Side-chain changes in a minibinder against a Lactobacillus ArpU family regulator

The site on this target, an ArpU family transcriptional regulator from Lactobacillus, posed a problem of mixed chemistry. Flexible, positively charged lysines and arginines lay among leucines, serines and a tryptophan, so a binder had to accommodate charged, polar and nonpolar groups side by side. All structures and binding outcomes described here were computed, not measured.

Target sequence: MSLLFPEINKKRTLENVSGFFKKDLPRLLLMSGRNLTDLSSPKLSAAPGSSNFGNSNEDKLINGIDAEAMVEAVYDSIHHCSHPSQIILIELFVKRKSWQDVKPMVYSEQYKFSYLRRQAMFDFANSFDYWQKVHHCQPIISLTDFS

Starting binder sequence: MTIKEIAEKLSKAKSMDELLEIMKEVVKEKKIDPDKMNSDLNELKAELKKSDNEYAVDLAYDLEDFQNHYEKKYGKDYEVTQDQLASFVNTLLQ

This is the structural model for those sequences.
């Protein structure tokens, strides 16, 4: 047992990550005026129209949600994961490409693709907690579950 | 064989390869009904997510991604085919 890293509820965390990418992320992209390709670009700030210059902090919230900050946190979370996890998160979860297209991108002699996919989901959930704080997201939502 | 019984059989697999071989036979024998494929797969995913077998849970999310791909490609009401499901399982086995 790690005193620094409590045990996660793996099933609840997988459910939270899956639901986030399927339901929440598309809405956040729409609310922030971005699209799916913005998440795979080399630099999110290369996109024109960063809301940081156009509005006060109060104007950034829609129904209590700062969608731009959340998308920035998603971007940083994905791009600071290991290379295999980054590929899976972008190609499989964001772009929803087929398994036939994504599996060869993350070849492993030791691990099945299903294992790598599951690890990518955990990596994102853990990384996303940190980047939400960095970007001062409102609300902060934890996808990790410790119950 | 009911979907719950299929999930129970898959939950006894000792490896992902064994699980996928079982799933391959399930698909080949049309135990996931081709006339209501998405409905049967949704029920199977729900049962697999309850399993204590990590490989069964892995398959549930593999199936989620499979259905999400075809939903994006062909629309919300698209019914995945037996050939598509069989190809998916074979790809995971490779």
């Amino acid at each position: 047992m790690s005193l620094l890293f409590p045990e996660i509820n793996k099933k609840r965390t997988l459910e939270n990550v899956s639901g986030f990418f399927k339901k929440d992320l598309p809405r956040l992209l729409l609310m922030s005026g971005r699209n799916l390709t913005d998440l795979s670009s080399p630099k999110l700030s290369a996109a024109p129209g960063s809301s940081n210059f156009g509005n006060s902090n109060e104007d950034k919230l829609i129904n209590g949600i700062d969608a731009e900050a959340m998308v920035e946190a998603v971007y940083d979370s994905i791009h600071h994961c290991s290379h295999p996890s980054q590929i899976i998160l972008i190609e499989l979860f964001v772009k929803r490409k087929s398994w036939q297209d994504v599996k060869p991108m993350v070849y492993s002699e030791q691990y099945k693709f299903s294992y790598l996919r599951r690890q990518a989901m955990f990596d994102f959930a853990n990384s996303f907690d940190y980047w939400q704080k960095v970007h001062h997201c409102q609300p902060i939502i934890s996808l990790t579950d410790f119950s | 064989m009911t979907i719950k019984e299929i999930a129970e059989k898959l939950s006894k697999a000792k490896s992902m390869d064994e699980l996928l071989e079982i799933m391959k036979e399930v698909v080949k024998e049309k135990k996931i009904d081709p006339d209501k494929m998405n409905s049967d797969l949704n029920e199977l995913k729900a049962e697999l997510k309850k399993s204590d077998n990590e490989y069964a849970v892995d398959l549930a999310y593999d199936l989620e991604d499979f259905q999400n791909h075809y939903e994006k490609k062909y629309g919300k009401d698209y019914e995945v085919t037996q050939d598509q499901l069989a190809s998916f399982v074979n790809t995971l086995l490779q």

The 94-residue minibinder met the target mainly through its fourth and fifth helices. Each trial made one change to the running best, initially the starting design, and was compared with it.

1. The first trial put glutamate in place of Asp62, in binder helix 4. The aspartate had formed a hydrogen bond to target Ser114 and a salt bridge with target Arg117. Introducing glutamate gave a large decline in predicted binding. No reliable model of the complex emerged. Since the charge was retained, the extra methylene probably carried the carboxylate out of register with its partners.

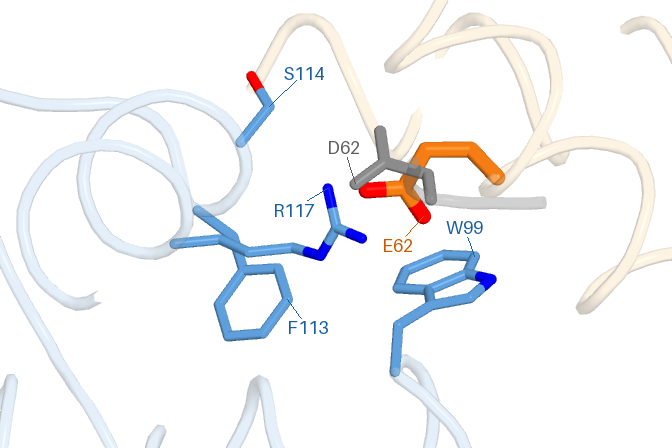
Glutamate (orange) in place of binder Asp62 (gray), with target Trp99, Phe113, Ser114 and Arg117 in blue. The close-ups each come from a single predicted structure, whose polar contacts are dashed; the text counts only contacts that most of the models share.

2. Glutamate was tried in place of Asp58, one turn earlier in helix 4, where the aspartate had paired with target Arg117 and Arg118 and lain against Ser114. With this change, the modelled interaction was severely undermined. The binder could not be placed with confidence, and the result suggested that side-chain length mattered here as well as charge.

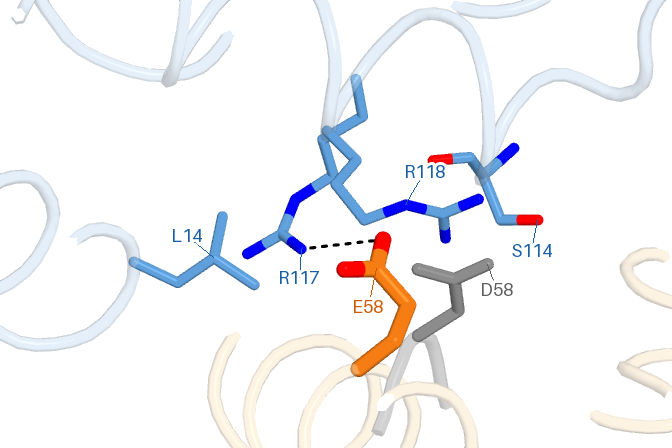
Glutamate in place of binder Asp58, with target Leu14, Ser114, Arg117 and Arg118.

3. Alanine went in place of Lys72, a helix 4 residue that had rested against target Arg96. The predicted outcome was a gain of affinity, and the variant became the running best. Alanine still touched Arg96, so removing a positive charge beside that arginine may have relieved repulsion. Elsewhere, binder Asp65 gained a hydrogen bond to target Trp99, while binder Glu54 and Asp58 lost their salt bridges to target Arg118 and Arg117, respectively.

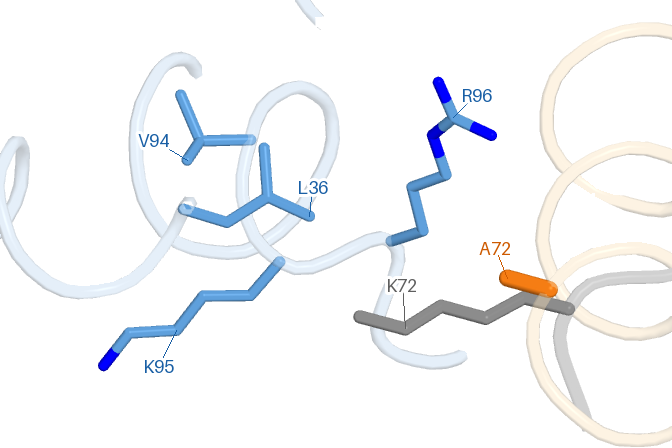
Alanine in place of binder Lys72, with target Leu36, Val94, Lys95 and Arg96.

4. This trial put tyrosine in place of Leu92 of the binder, a helix 5 residue that had leaned on target Trp99. Introducing tyrosine produced a steep decline in expected binding. The bound arrangement was uncertain, but a larger, rigid ring with a polar tip plausibly did not fit where leucine had met the indole.

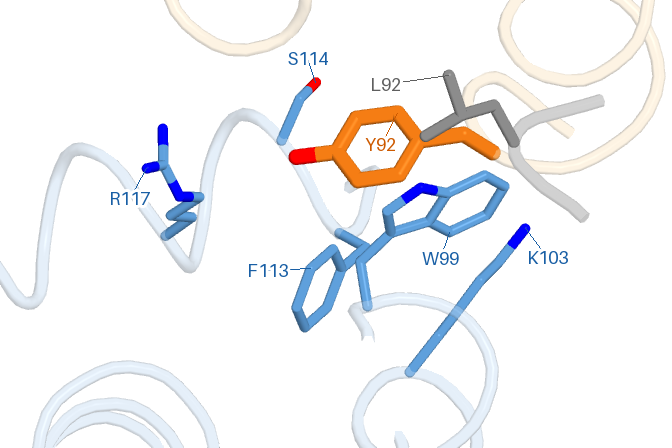
Tyrosine in place of binder Leu92, with target Trp99, Lys103, Phe113, Ser114 and Arg117.

5. Lysine was tried in place of Tyr61, in helix 4. The tyrosine had covered target Leu14, Glu15 and Ser18 and hydrogen-bonded to the backbone of Glu15. Owing to the change, the computed interaction was greatly weakened. No dependable complex was obtained. Lysine presumably could not replace the broad face of the ring, and it brought positive charge to an already basic site.

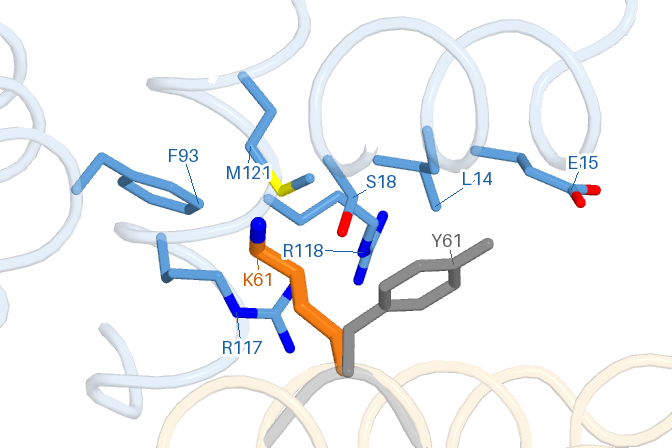
Lysine in place of binder Tyr61, overlaid on the earlier design's pose, with target Leu14, Glu15, Ser18, Phe93, Arg117, Arg118 and Met121.

6. Glutamate went in place of Asn68, a helix 4 residue that had lain along target Lys22 and hydrogen-bonded to it. The predicted outcome was a large loss of affinity. The binder's position was left unresolved. Although an acid can pair with lysine, binder Glu64 and Glu71 already did so, and a third carboxylate between them may have concentrated too much negative charge.

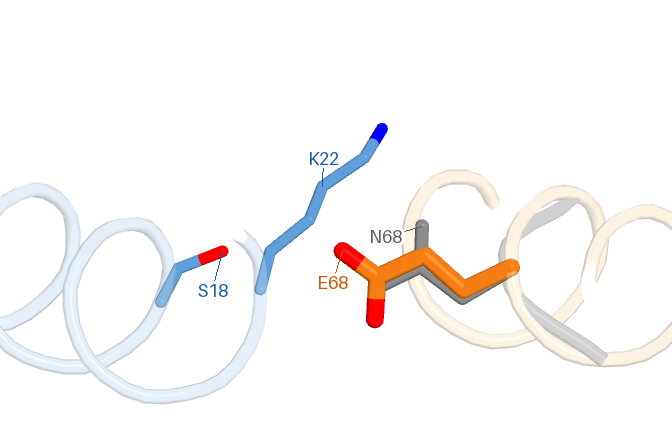
Glutamate in place of binder Asn68, overlaid on the earlier design's pose, with target Ser18 and Lys22.

7. This trial put aspartate in place of Ser51, in the loop before binder helix 4. The serine had hydrogen-bonded through its backbone to target Lys11. Introducing aspartate gave no appreciable shift in predicted binding, and the change was not kept. The same backbone bond remained, consistent with a contact that depended little on the side chain.

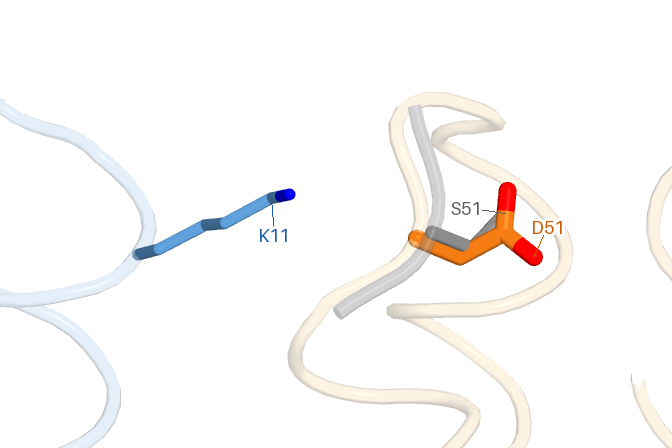
Aspartate in place of binder Ser51, with target Lys11.

8. Methionine was tried in place of Glu64, which had formed a salt bridge from helix 4 to target Lys22. As a result, the modelled interaction was badly undermined. Methionine settled against target Leu14 and Glu15 instead. Some contacts appeared elsewhere, but binder Lys50 and Ser51 lost their backbone bonds to target Lys11. The new nonpolar contact apparently did not repay the lost charge pair and the rearranged interface.

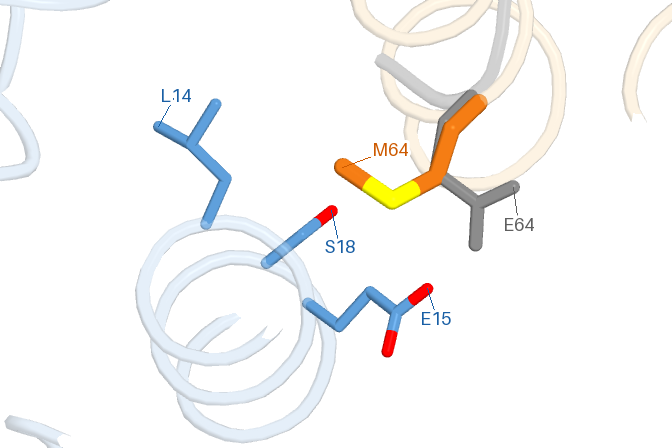
Methionine in place of binder Glu64, with the earlier binder overlaid on the new pose and target Leu14, Glu15 and Ser18 drawn.

9. Glutamate went in place of Asp17, a helix 2 residue that had formed a salt bridge with target Lys112. The predicted outcome was a loss of affinity. The glutamate made no persistent contact with the target, suggesting that the shorter acid had been better placed to hold this lysine.

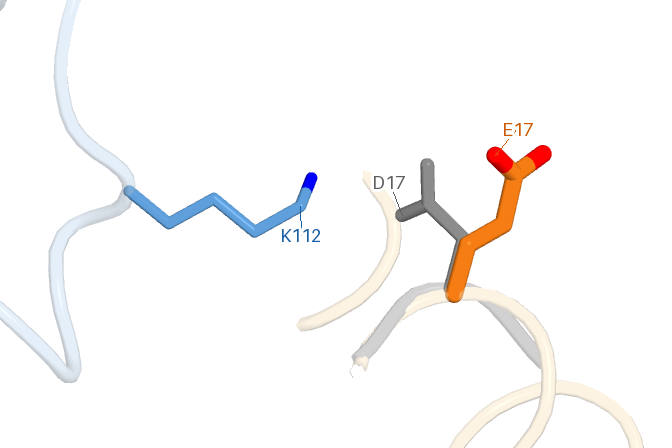
Glutamate in place of binder Asp17, with target Lys112.

10. This trial put phenylalanine in place of Val57, in helix 4, where valine had only grazed target Lys11 and Leu14. Introducing the ring brought a sharp decline in computed binding. The prediction did not settle on a bound arrangement. Valine's light contact probably did not mean that there was room for a much bulkier group.

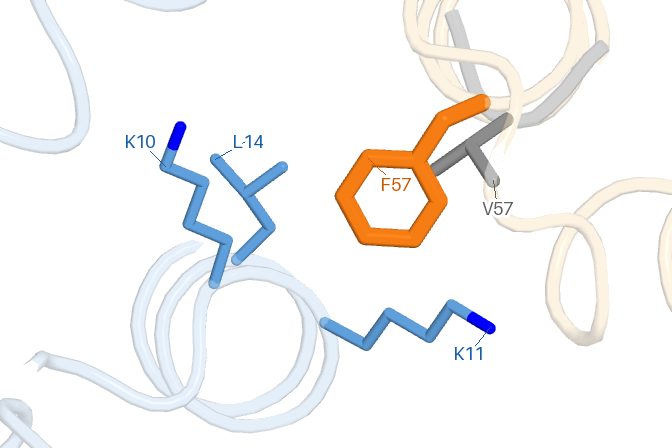
Phenylalanine in place of binder Val57, with target Lys10, Lys11 and Leu14.

11. Leucine was tried in place of Gln94, the binder's C-terminal residue, whose backbone had hydrogen-bonded to target Lys103. The modelled interaction was essentially undisturbed by the change, and the running best stood. Leucine kept the backbone bond, which likely explained the tolerance. The salt bridge from binder Asp58 to target Arg117 also returned, without evident benefit.

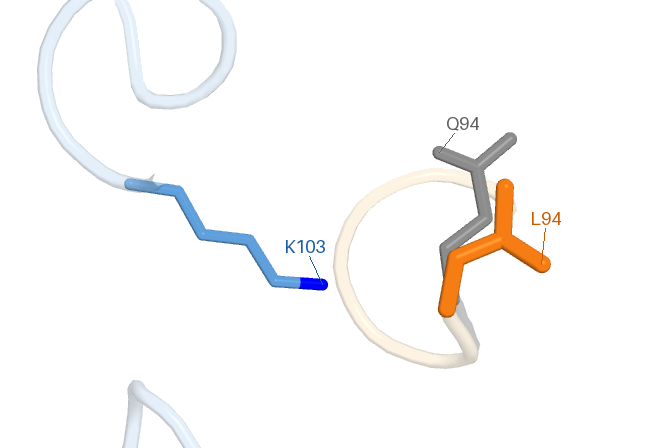
Leucine in place of binder Gln94, with target Lys103.

12. Tryptophan went in place of Glu71, which had paired with target Lys22 from late in helix 4. The predicted outcome was a large loss of affinity. No trustworthy placement was found. The missing salt bridge, the bulk of the indole or both could have been responsible.

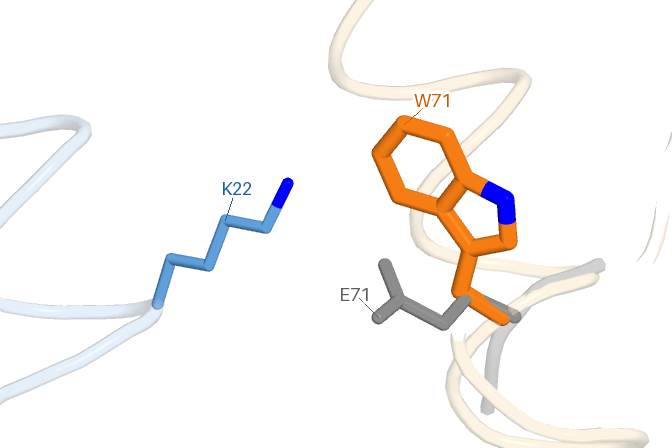
Tryptophan in place of binder Glu71, overlaid on the earlier design's pose, with target Lys22.

13. This trial put leucine in place of Asp62. In the running best, this helix 4 aspartate had touched target Trp99 as well as bonding to Ser114 and Arg117. Introducing leucine gave a large decline in expected binding. Leucine lay against target Phe113 instead, and the salt bridge from binder Glu64 to target Lys22 was among the contacts lost elsewhere. Together with trial 1, this implied that the position needed both a carboxylate and a short reach.

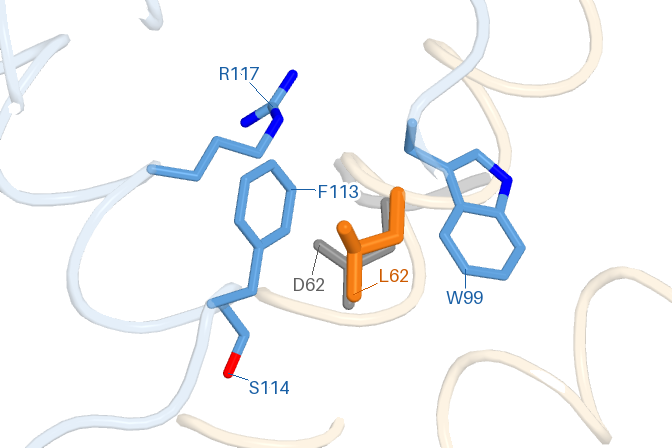
Leucine in place of binder Asp62, with target Trp99, Phe113, Ser114 and Arg117.

14. Tryptophan was tried in place of Asp52, a binder loop residue that had paired with target Lys11 in the starting design but only brushed it in the running best. Due to this change, the computed interaction was severely weakened. The complex could not be modelled reliably, and so faint a contact did not explain so large an effect. The aspartate may have helped shape the loop leading into helix 4.

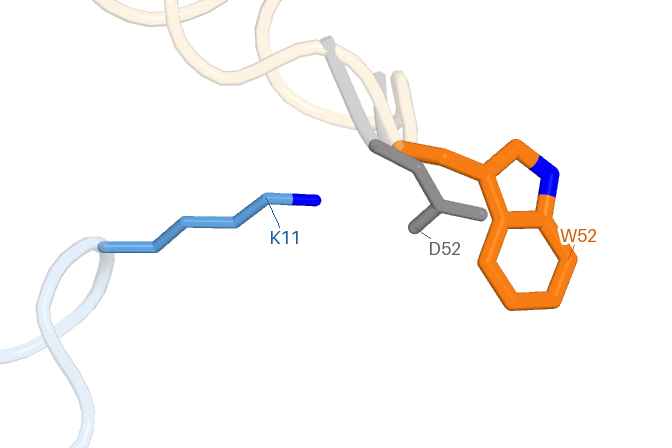
Tryptophan in place of binder Asp52, with target Lys11.

15. Serine went in place of Asp65, in helix 4. The aspartate had touched target Leu92, hydrogen-bonded to target Trp99 and formed a salt bridge with target Arg117. The predicted outcome was a gain of affinity, and this variant, which retained Ala72, became the running best. Serine gave up the salt bridge but kept the other contacts and also packed against Trp99. Binder Glu54 and Asp58 regained their bridges to target Arg118 and Arg117, and binder Val57 closed onto target Lys11. A small neutral hydroxyl was probably less costly than a carboxylate to bury beside leucine and tryptophan.

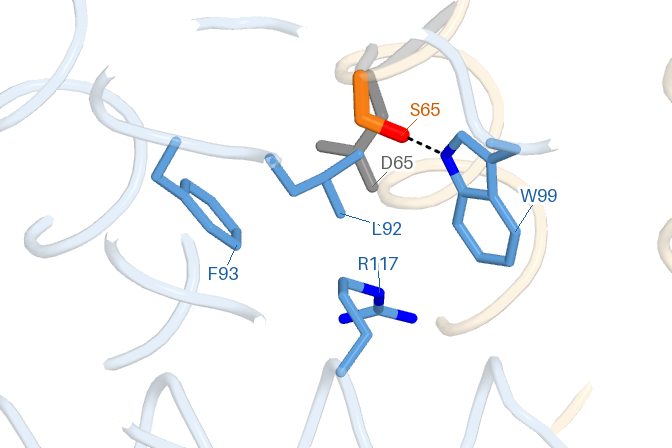
Serine in place of binder Asp65, with target Leu92, Phe93, Trp99 and Arg117.

16. This trial put alanine in place of Asp58, the helix 4 residue that had bridged target Arg117 and Arg118 in the running best. Introducing alanine caused a steep decline in predicted binding. Alanine kept only a packing contact with Arg118, and nearby contacts shifted, with binder Glu54 trading target Arg118 for Lys10. Read alongside trial 2, this suggested that the two arginines were best served by an acid of aspartate's length.

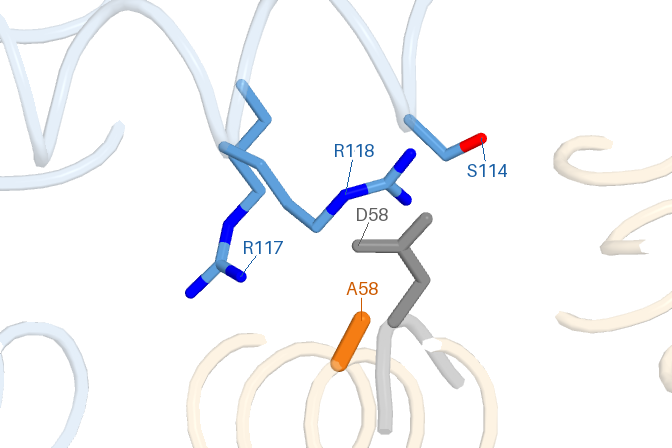
Alanine in place of binder Asp58, with target Ser114, Arg117 and Arg118.

17. Glutamate was tried in place of His69, in helix 4. The histidine had rested on Lys97 and Ser98 of a target loop and hydrogen-bonded to its backbone at Arg96 and Ser98. With this change, the modelled interaction was weakened. Glutamate stayed against the loop but lost those hydrogen bonds, and binder Ser65 lost its bond to target Trp99. A likely reason was that histidine can donate hydrogen bonds to backbone carbonyls, whereas a carboxylate cannot.

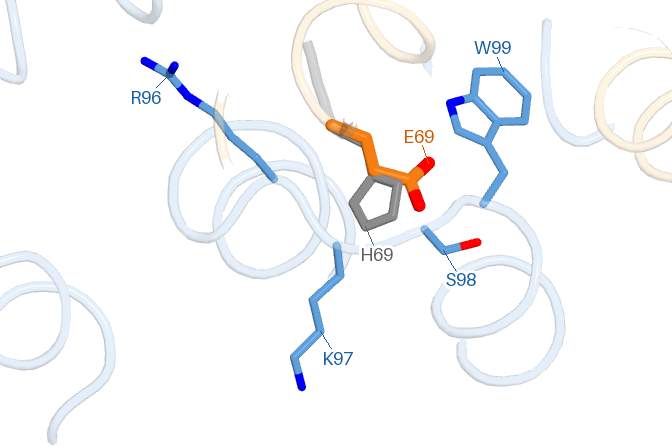
Glutamate in place of binder His69, with target Arg96, Lys97, Ser98 and Trp99.

18. Leucine went in place of Glu64, one of the helix 4 acids paired with target Lys22. The predicted outcome was a large loss of affinity. No well-defined complex resulted. Methionine had also fared poorly here, so the common cause was probably the removal of negative charge beside the lysine.

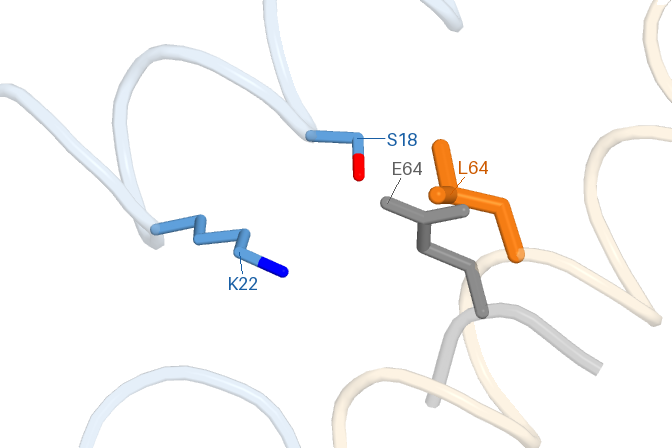
Leucine in place of binder Glu64, with target Ser18 and Lys22.

The best design overall was that of trial 15, with alanine in place of Lys72 and serine in place of Asp65. It ranked far above the starting design in predicted binding, and its interface was modelled with confidence.

Final binder sequence: MTIKEIAEKLSKAKSMDELLEIMKEVVKEKKIDPDKMNSDLNELKAELKKSDNEYAVDLAYDLESFQNHYEAKYGKDYEVTQDQLASFVNTLLQ

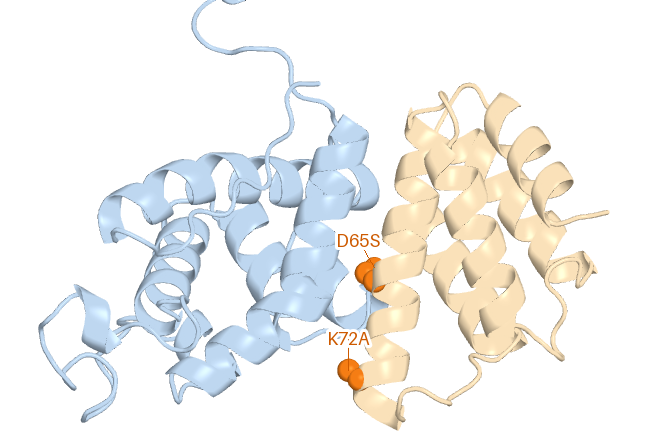
The whole final complex, with the target in pale blue, the binder in pale orange and the side chains that differ from the start, Ala72 and Ser65, as orange spheres.

For this target, the predictions favored an interface carried by binder helix 4, with precisely placed acids. They favored short aspartates at binder positions 58 and 62, facing target Ser114, Arg117 and Arg118, and glutamates at 64 and 71 flanking a neutral Asn68 around target Lys22. From helix 2, Asp17 was preferred opposite target Lys112.

Between these charge pairs, the predictions favored side chains suited to the local shape and hydrogen bonding: aromatic Tyr61 over target Leu14, Glu15 and Ser18, His69 against the target's loop backbone, and small, uncharged Ala72 beside target Arg96. Around target Trp99 they favored a small neutral hydroxyl at binder position 65 and leucine at binder position 92. Binder positions 51 and 94, which bonded through their backbones, each tolerated the one change tried.

The predictions weighed against lengthening the aspartates at binder positions 17, 58 and 62, replacing the acids at 58, 62, 64 and 71 with nonpolar groups, placing large aromatic rings at 52, 57 or 92, and presenting lysine at 61 or 72. Basic as the site was, they also disfavored acids at 65, 68 and 69, where serine, asparagine and histidine supplied the preferred hydrogen bonds.